# Reshaping a nanobody against a Cytophagales hydrolase

The target is an AB hydrolase-1 domain-containing protein from Cytophagales: MKVYGIGGLGVDNRVFAELNLDFELTPLEWIVPLHKESLESYTRRFAEQIDRNTPFSIVGVSFGGMMAIELNKILDPVQIVLLSSATRREDIPRSFRIAGQSGLLRVIPKPMMKPPAFVNNWFFGVSDAKYKALLQDVVDDTDTDFLRWAIGVILQWNNHQSPSNLLRVHGTADRILRCTTPDEAILLQGAGHFMVMDRSEEVSRILNQSVKRAE

The starting nanobody, numbered sequentially like the target: QVQLVESGGGSVQPGGSLRLSCVVSGYISDFSLMGWFRQVPGKGLEWVSGIDLEDGSTYYADSVKGRFTISQDNAKNTVYLQMNSLKPEDTAMYYCAAIGSILGLLAFYGYWGKGTQVTVSS

Predicted structure:
Amino acid sequence: MKVYGIGGLGVDNRVFAELNLDFELTPLEWIVPLHKESLESYTRRFAEQIDRNTPFSIVGVSFGGMMAIELNKILDPVQIVLLSSATRREDIPRSFRIAGQSGLLRVIPKPMMKPPAFVNNWFFGVSDAKYKALLQDVVDDTDTDFLRWAIGVILQWNNHQSPSNLLRVHGTADRILRCTTPDEAILLQGAGHFMVMDRSEEVSRILNQSVKRAE
Amino acid sequence: QVQLVESGGGSVQPGGSLRLSCVVSGYISDFSLMGWFRQVPGKGLEWVSGIDLEDGSTYYADSVKGRFTISQDNAKNTVYLQMNSLKPEDTAMYYCAAIGSILGLLAFYGYWGKGTQVTVSS
């Protein structure tokens, strides 16, 4: 059984570095989007990294979880695991969708696309200096053109159904993405959006107990 | 469709007090955080204070802790900044903002008012 990982936020496998898993997680690499590329087209190109001749599952964090949902439409994973992510359009805050409809997000200058440290830390729910520093490194490393593309595809994302093969883990204090189907999720009380890292021991236990391996 | 209008600025002597108001039209519940920012001419924008619109938790920059108090009146769709013990370095244009996150890491967006001037001088 292969288990693939898709990191969120346009970063590589750093998001998984704090996990202590009893199985191998193979991180997938974000590829450069083509100019104004649709999510569907991007997903097909992204899927080329997956060996579909072997049974596999996908673990996705944040935007990586949205990619896992889209991959599930064209591949046959045994299980989709979402960490701090969204299964449907309703999980995306209305304020983000309204700002997108106004065209404001398309014209944000590159310097204004990186929030002041307090704003970023508050939304991620990060208070520990180690994780504040790590979060800042991720922000600094994120390509702004990739971000503009990702914002565009998220605003157009029109998925309204959860896949039947879903395991969802979500923090009750996540200020970035809402879990609108809490009955179908494992909820971590008090956890924020950065829980894969700052609650990594608890997330690791859940993954080790719940990720399918014998399929 | 969110509009923010600041008021309550003015001139005051050091040690004085002012209360800024930010009246919000539109759906304030569509945002998670309201905040005050300030700009001294020739300098960048500085975060001053914020309030979590869901649970009412308040946050302050170190330079204003103990002197400034942010609050809200949901019945009036208004956020306040009570500024006490004002210093000359508090002189700035003060902006109110409603703030949302874009995937959390990479950008914030907001609706901003036109600002209200605060001047602290002897």
């Amino acid at each position: 059984m292969k288990v693939y990982g898709i990191g969120g936020l346009g970063v590589d496998n750093r998001v998984f570095a704090e996990l202590n898993l009893d199985f191998e997680l193979t991180p997938l690499e974000w590829i450069v989007p083509l100019h104004k590329e649709s999510l569907e087209s991007y997903t097909r190109r992204f899927a080329e990294q997956i060996d579909r001749n072997t049974p596999f599952s996908i673990v996705g964090v944040s935007f990586g979880g949205m990619m896992a949902i889209e991959l599930n439409k064209i591949l046959d994973p045994v299980q989709i695991v979402l960490l701090s992510s969204a299964t449907r359009r309703e999980d995306i805050p209305r304020s983000f969708r309204i700002a997108g409809q106004s065209g404001l997000l398309r014209v944000i200058p590159k310097p204004m696309m990186k929030p002041p440290a307090f704003v970023n830390n508050w939304f991620f729910g990060v208070s520990d200096a180690k994780y504040k520093a790590l979060l800042q490194d991720v922000v600094d490393d994120t390509d702004t053109d990739f971000l503009r593309w990702a914002i565009g595809v998220i605003l157009q994302w029109n998925n309204h159904q959860s896949p039947s093969n879903l395991l969802r883990v979500h923090g009750t204090a996540d200020r970035i993405l809402r879990c609108t189907t809490p009955d179908e999720a494992i909820l971590l009380q008090g956890a924020g959006h950065f829980m894969v890292m700052d609650r990594s021991e608890e997330v690791s236990r859940i993954l080790n107990q719940s990720v399918k391996r014998a399929e | 469709q969110v509009q923010l209008v600041e008021s309550g600025g003015g001139s005051v002597q050091p040690g004085g007090s002012l209360r800024l108001s930010c009246v919000v039209s539109g759906y304030i519940s569509d945002f998670s955080l309201m905040g005050w920012f300030r700009q001294v001419p020739g300098k960048g924008l500085e975060w001053v204070s914020g309030i979590d619109l869901e649970d009412g938790s308040t946050y302050y920059a170190d330079s204003v802790k103990g002197r400034f108090t942010i609050s809200q009146d949901n019945a009036k769709n208004t956020v306040y900044l009570q500024m006490n013990s004002l210093k000359p370095e508090d002189t700035a244009m003060y902006y109110c903002a409603a703030i949302g996150s874009i995937l959390g890491l990479l950008a914030f967006y907001g609706y901003w008012g036109k600002g209200t001037q605060v001047t602290v001088s002897s």

All structures and binding effects here are computed, not measured.

## Phe31→His + Gly104→Ala

Q: How does Phe31→His + Gly104→Ala rate as a change to binding?

A: Harmful, the prediction says, so the starting design remains the baseline. In CDR1, Phe31 rests against target Ser95, while CDR3's Gly104 grazes target Asn120, Phe124 and Ile176. The candidate has no reliable pose, and neither change can be singled out.

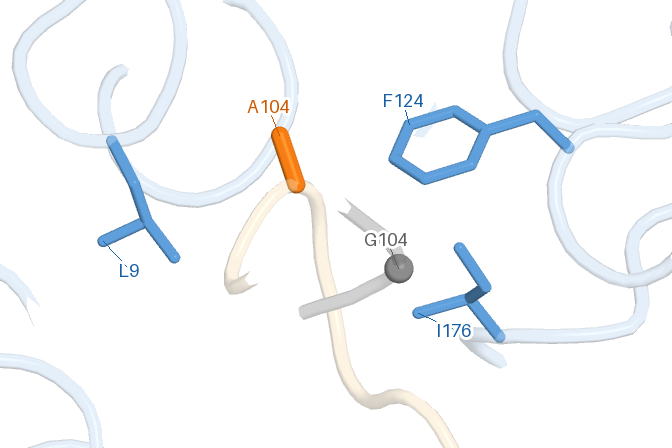
Gly104→Ala, with the old residue gray, the new one orange, and target Leu9, Phe124 and Ile176 blue. Only one of the repeated predictions is pictured each time, with dashes for its possible hydrogen bonds; the text counts only contacts that most of the models share.

## Ala107→Pro

Q: Is Ala107→Pro beneficial, detrimental or neutral?

A: Probably detrimental, as modelled. Ala107 in CDR3 lies against target Met113. Proline may constrain the loop awkwardly, though its placement is uncertain.

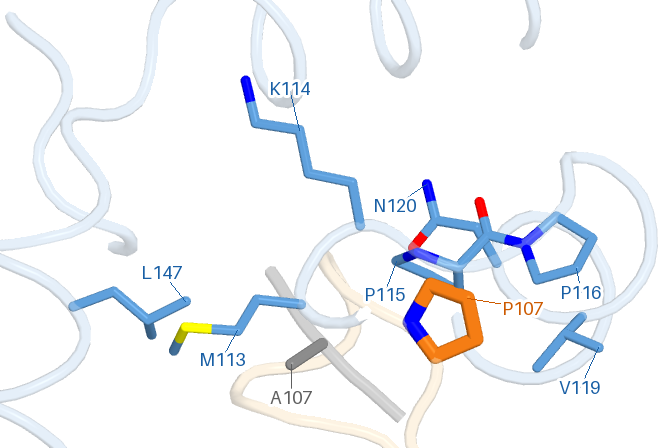
Ala107→Pro overlaid on the baseline pose, near target Met113 and Pro115.

## Ser101→Ile + Leu103→Val

Q: What does Ser101→Ile + Leu103→Val do to complex formation?

A: It is predicted to be strongly disfavoured. In CDR3, Ser101 meets target Phe123, and Leu103 reaches target Leu9 and Ile154. Both replacements branch close to the backbone and might distort the loop, but no dependable structure confirms this.

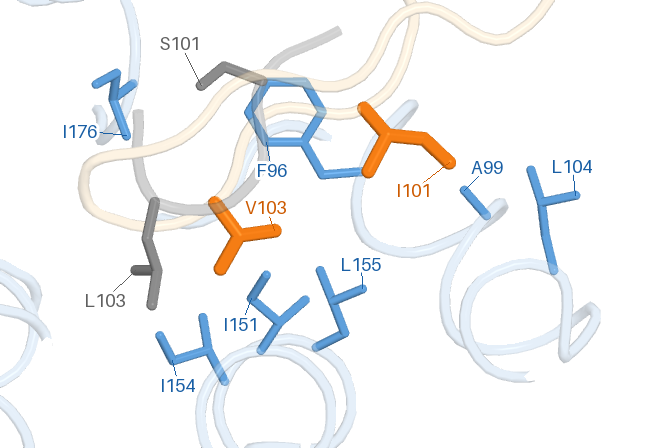
Ser101→Ile + Leu103→Val, with target Phe96, Ile154 and Ile176.

## Asp52→Glu + Gly100→Ser + Gly110→Tyr

Q: What is the predicted effect of Asp52→Glu + Gly100→Ser + Gly110→Tyr?

A: Negative. CDR2's Asp52 leans on target Trp122, while the two CDR3 glycines skim target Phe123 and Leu104. Every change adds bulk, but without a settled pose the cause stays open.

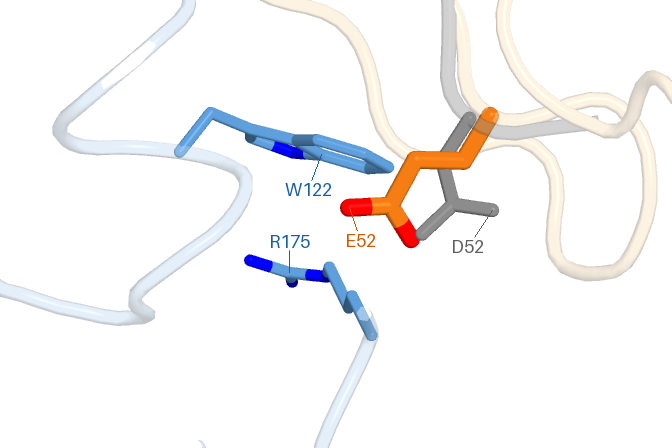
Asp52→Glu overlaid on the baseline pose, beside target Trp122 and Arg175.

## Tyr59→Ile + Gly100→Met

Q: Does Tyr59→Ile + Gly100→Met bind more tightly or more loosely than the baseline?

A: More loosely, by prediction. CDR2's Tyr59 contacts target Phe118 and Trp122, hydrogen bonding to the latter. Isoleucine lacks both ring and hydroxyl, though the candidate cannot be placed reliably and methionine at 100 may also contribute.

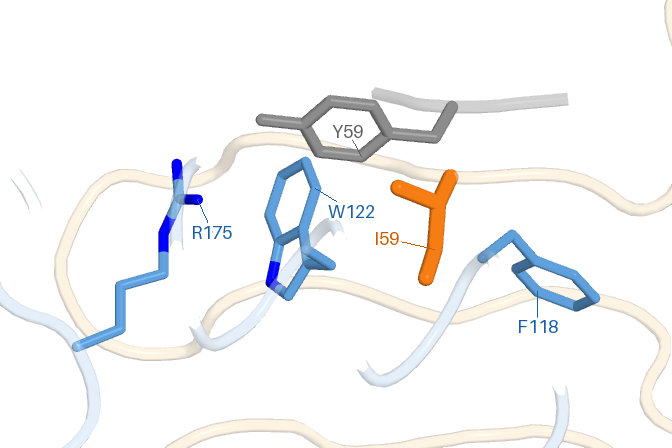
Tyr59→Ile, with target Phe118, Trp122 and Arg175.

## Gly104→Tyr

Q: Is Gly104→Tyr worth synthesizing for tighter binding?

A: No, it is expected to bind far worse. Gly104 hardly touches the target, yet tyrosine leaves no convincing pose. The loop may need glycine's small size or backbone freedom here.

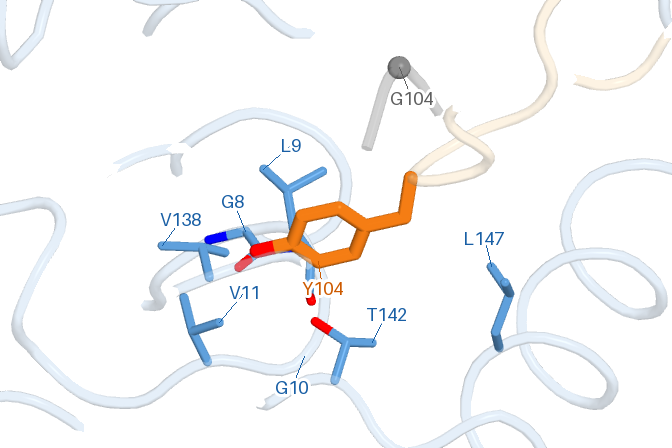
Gly104→Tyr overlaid on the baseline pose, near target Leu9, Val138 and Thr142.

## Leu103→Phe + Tyr109→Lys + Gly110→Ala

Q: How would you rate Leu103→Phe + Tyr109→Lys + Gly110→Ala?

A: Very harmful, as computed. CDR3's Tyr109 hydrogen bonds to target Ser95 and the Phe96 backbone, and touches target Ala99 and Leu105. Lysine's charge may suit this largely nonpolar patch poorly, but three changes and an unresolved pose prevent assigning blame.

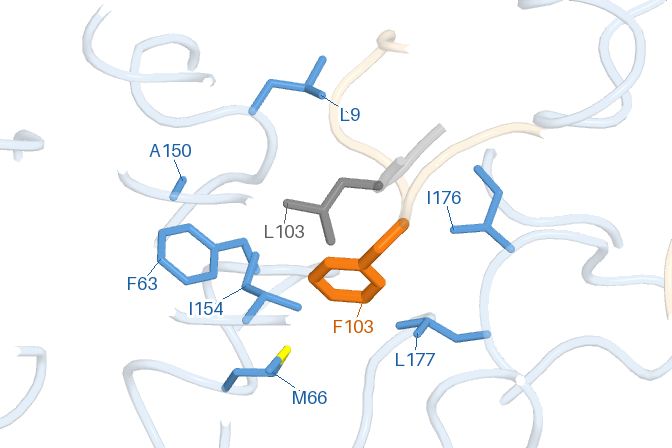
Leu103→Phe, with target Leu9, Phe63, Met66 and Ile154.

## Ser32→Gly + Glu54→Arg

Q: Which label fits Ser32→Gly + Glu54→Arg: beneficial, detrimental or neutral?

A: Beneficial in the prediction, and this becomes the baseline. Glycine at CDR1 position 32 eases away from target Trp122 and Phe123. In CDR2, Glu54 has no steady partner, whereas arginine brushes target Asp174 and Arg175.

Elsewhere, binder Tyr27 gains target Arg94 and binder Leu106 gains target Val139, while binder Leu105 loses target Phe124. Binder Asp30 trades its salt bridge with target Arg94 for a hydrogen bond to the Ser95 backbone. The benefit may be indirect, since the changed residues' own contacts explain little.

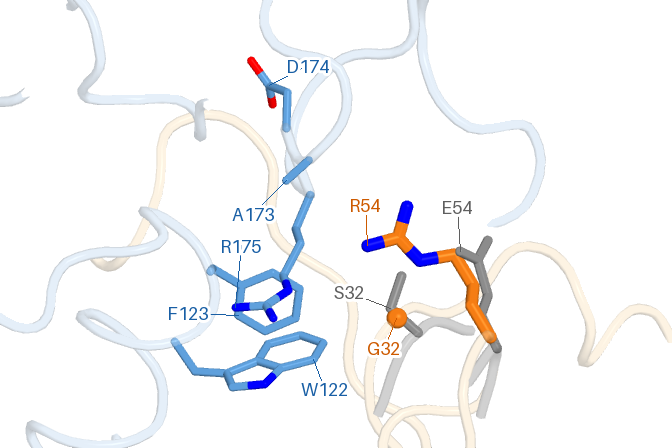
Ser32→Gly + Glu54→Arg, with target Trp122, Phe123, Asp174 and Arg175.

## Leu103→Phe + Tyr109→Leu + Gly110→Ala

Q: How does complex formation respond to Leu103→Phe + Tyr109→Leu + Gly110→Ala?

A: It is predicted to be favoured, and all three changes carry forward. Where Leu103 contacts target Ile154, phenylalanine also reaches Phe63, Met66, Ala86, Ile92, Trp157 and Leu177, and its backbone hydrogen bonds to target Ser62. The ring appears to fill a hydrophobic pocket.

Leu109 gives up tyrosine's hydrogen bond to target Ser95 and settles against target Phe96, Pro109 and Pro111. Ala110 pairs backbone to backbone with target Lys110. The contrast with the lysine candidate suggests position 109 prefers a nonpolar side chain, although the baseline also differs.

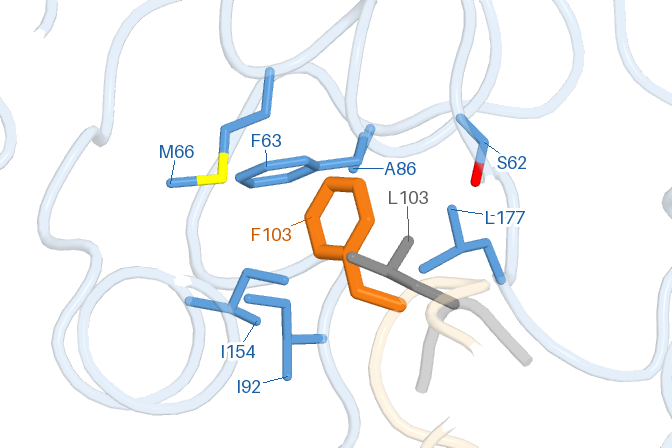
Leu103→Phe, with the old binder overlaid on the new pose, among target Ser62, Phe63, Met66 and Ile154.

## Phe108→Met

Q: What is the computed effect of Phe108→Met?

A: Positive, so methionine joins the baseline. At this CDR3 position, both residues contact target Pro115, Val119, Asn120 and Phe123 and form a backbone hydrogen bond with target Met112. Binder Ile102 gains target Ile154. A flexible side chain may help the loop settle, but the unchanged local contacts offer no explanation.

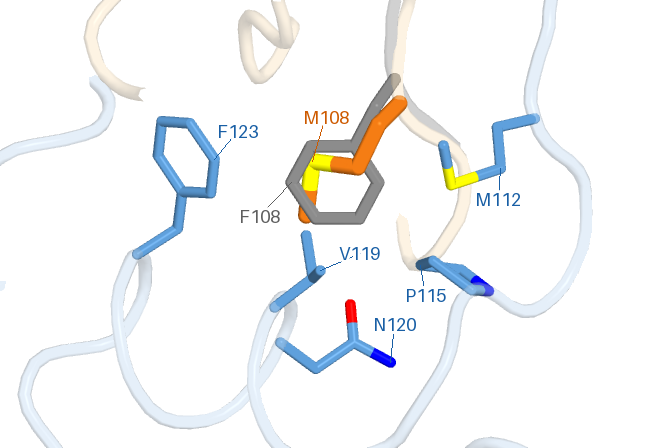
Phe108→Met, with target Met112, Pro115, Val119 and Phe123.

## Asp30→Phe + Tyr59→Arg + Gly100→Leu

Q: Is binding tighter or looser with Asp30→Phe + Tyr59→Arg + Gly100→Leu?

A: Much looser, as predicted. CDR1's Asp30 hydrogen bonds to target Ser95, which phenylalanine's side chain cannot do. Arginine removes the ring beside target Phe118 and Trp122, and leucine adds bulk near target Phe96 and Phe123. With no trustworthy pose, any of these could matter.

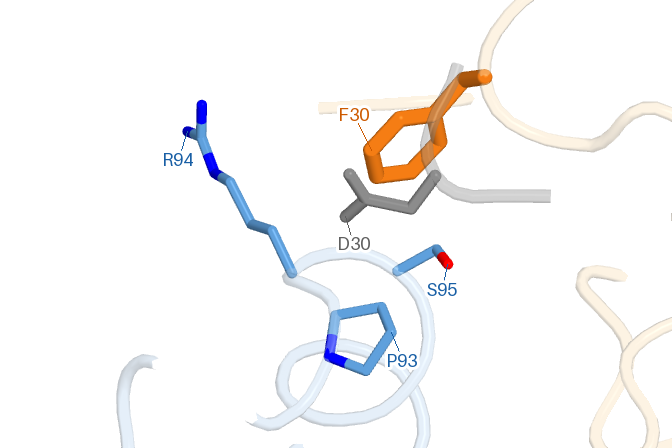
Asp30→Phe, with target Pro93, Arg94 and Ser95.

## Leu106→Gln + Ala107→Pro + Met108→Phe

Q: Is Leu106→Gln + Ala107→Pro + Met108→Phe worth making for higher affinity?

A: No, it is predicted to bind worse. CDR3's Leu106 sits against target Phe124, Val138 and Val139; glutamine keeps only Val139 and adds Pro115. Proline retains target Met113 and adds Ile151, while position 108 loses its backbone bond to target Met112. The lost packing and bond plausibly outweigh the gains.

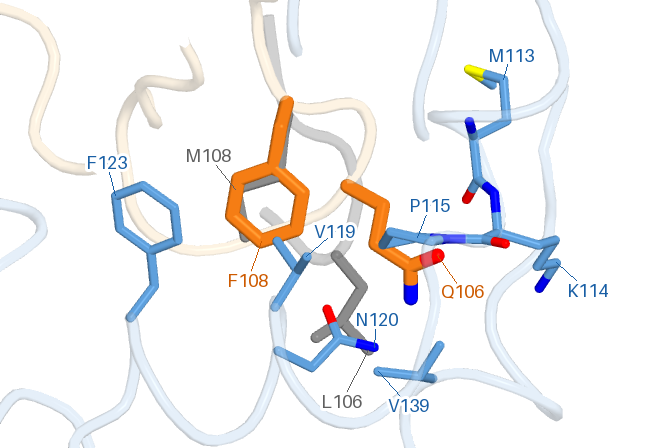
Leu106→Gln + Met108→Phe, with target Pro115, Phe123 and Val139.

## Leu106→Gln + Ala107→Pro

Q: How does Leu106→Gln + Ala107→Pro rate with Met108 retained?

A: Harmful, as modelled. Glutamine leaves leucine's hydrophobic partners and hydrogen bonds to target Thr142 and the Met113 backbone. Proline shifts to target Asn120, Phe123 and Phe124. Binder Ile99 loses target Met112 and Val119, and binder Ser101 loses target Phe123. The new hydrogen bonds apparently do not repay the disturbed packing.

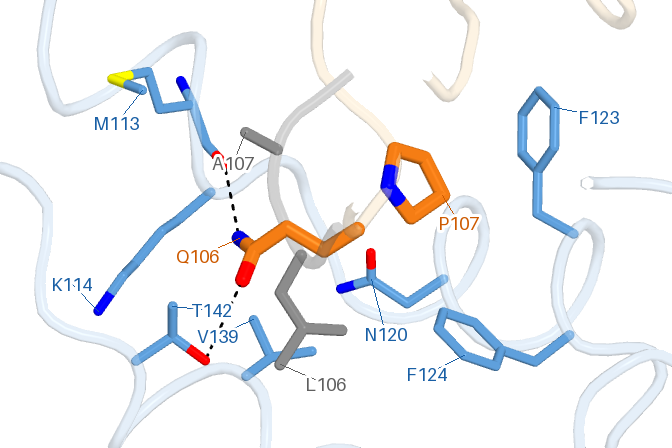
Leu106→Gln + Ala107→Pro, with target Met113, Phe124 and Thr142.

## Ala107→Pro on the current baseline

Q: Is Ala107→Pro alone beneficial, detrimental or neutral here?

A: Detrimental, by prediction. Alanine's contact with target Met113 gives way to glancing touches on Met112, Leu147 and Ile151. Binder Met108 loses its backbone bond to target Met112, and binder Phe103 loses target Ile92, suggesting that proline shifts the surrounding loop.

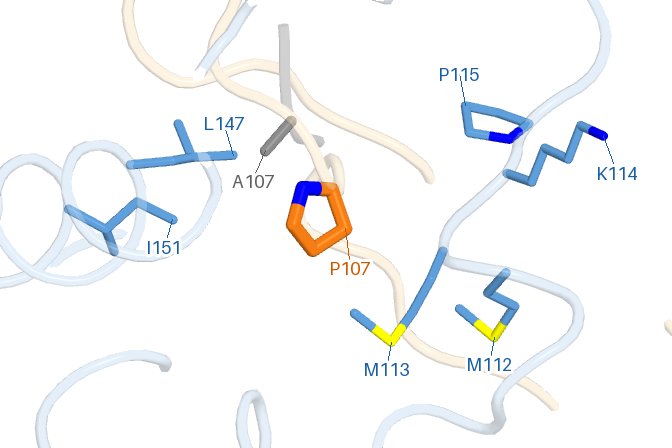
Ala107→Pro, with target Met112, Met113, Leu147 and Ile151.

## Asp52→Leu + Tyr59→Ser

Q: What happens to complex formation with Asp52→Leu + Tyr59→Ser?

A: It is predicted to be heavily disfavoured. Both original residues contact target Trp122, and serine is probably too short to replace tyrosine there. No clear pose emerges, and the two effects cannot be separated.

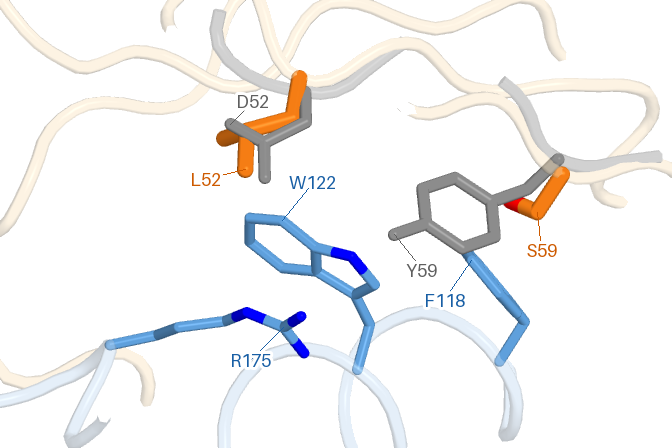
Asp52→Leu + Tyr59→Ser overlaid on the baseline pose, beside target Phe118 and Trp122.

## Gly104→Arg + Leu105→Ala

Q: Briefly, what is the expected effect of Gly104→Arg + Leu105→Ala?

A: Strongly negative. Gly104 lies near target Ser62 and His193, while its neighbour Leu105 nestles among target Leu9, Leu147, Ala150, Ile151 and Ile154. Arginine may crowd one site while alanine underfills the other, though the new geometry is uncertain.

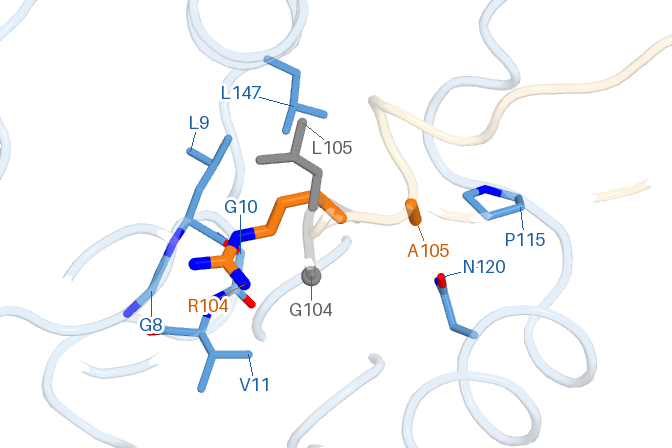
Gly104→Arg + Leu105→Ala overlaid on the baseline pose, near target Leu9, Asn120 and Leu147.

## Ile99→Thr + Ser101→Ala + Gly104→Asn

Q: Does Ile99→Thr + Ser101→Ala + Gly104→Asn tighten or loosen binding?

A: It loosens predicted binding greatly. CDR3's Ile99 contacts target Met112, Val119 and Phe123, and Ser101 contacts target Phe123 and Ile176. The result fits a need for glycine at 104, but there is no firm pose and the other changes could contribute.

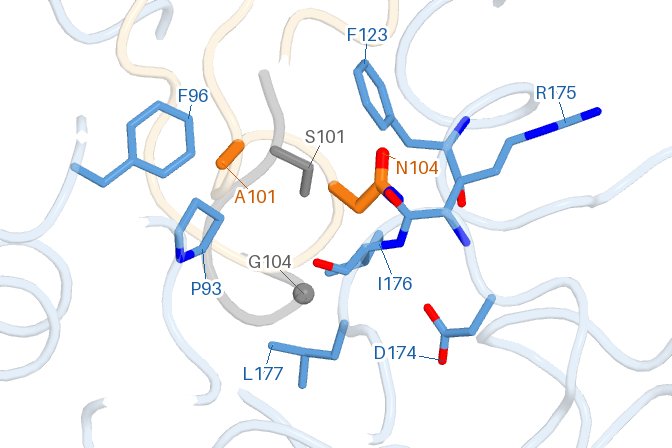
Ser101→Ala + Gly104→Asn overlaid on the baseline pose, near target Phe123 and Ile176.

## Leu106→Gln

Q: Does Leu106→Gln alone merit synthesis for tighter binding?

A: No, predicted binding is far worse. Glutamine keeps target Val139 but loses Phe124 and Val138, and binder Phe103 loses target Ile92 and Trp157. A polar amide seems ill suited to this oily patch. The penalty is larger than in the candidates that also carry Pro107, so these effects do not simply add.

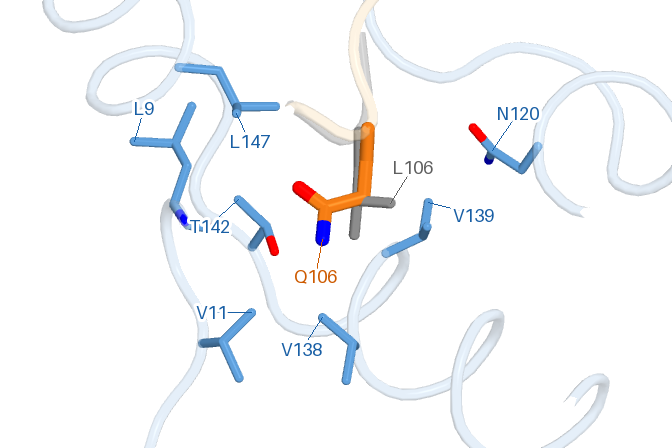
Leu106→Gln, with target Val138, Val139 and Thr142.

## What this target wants

The best design overall is the Phe108→Met candidate: QVQLVESGGGSVQPGGSLRLSCVVSGYISDFGLMGWFRQVPGKGLEWVSGIDLRDGSTYYADSVKGRFTISQDNAKNTVYLQMNSLKPEDTAMYYCAAIGSIFGLLAMLAYWGKGTQVTVSS

It carries Ser32→Gly + Glu54→Arg + Leu103→Phe + Phe108→Met + Tyr109→Leu + Gly110→Ala, has a confidently modelled interface, and is predicted to bind far better than the start.

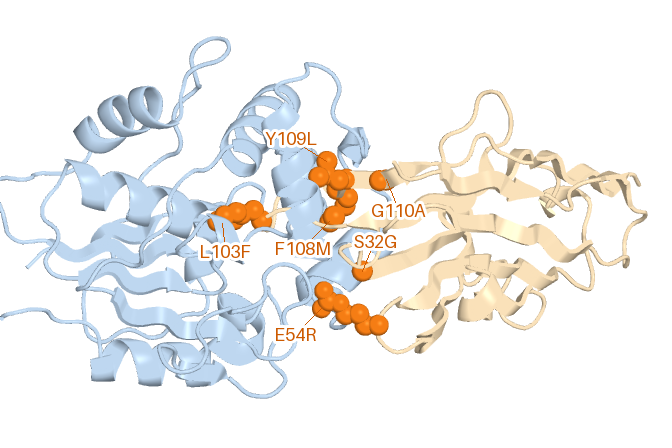
The final complex, with the target pale blue, the binder pale orange and changed side chains as orange spheres.

The predictions favour a largely hydrophobic CDR3: phenylalanine at 103 in the pocket around target Phe63, leucines at 105, 106 and 109, and methionine over phenylalanine at 108. Backbone hydrogen bonds join binder Met108 and Ala110 to target Met112 and Lys110. Of the retained changes, only Met108 is tested alone; the others succeed in groups.

Outside CDR3, they favour keeping Asp30 against target Ser95, and Asp52 and aromatic Tyr59 against target Trp122, though this evidence also comes from combined changes. They argue most directly against a bulky replacement for Gly104, polar glutamine at 106 and proline at 107.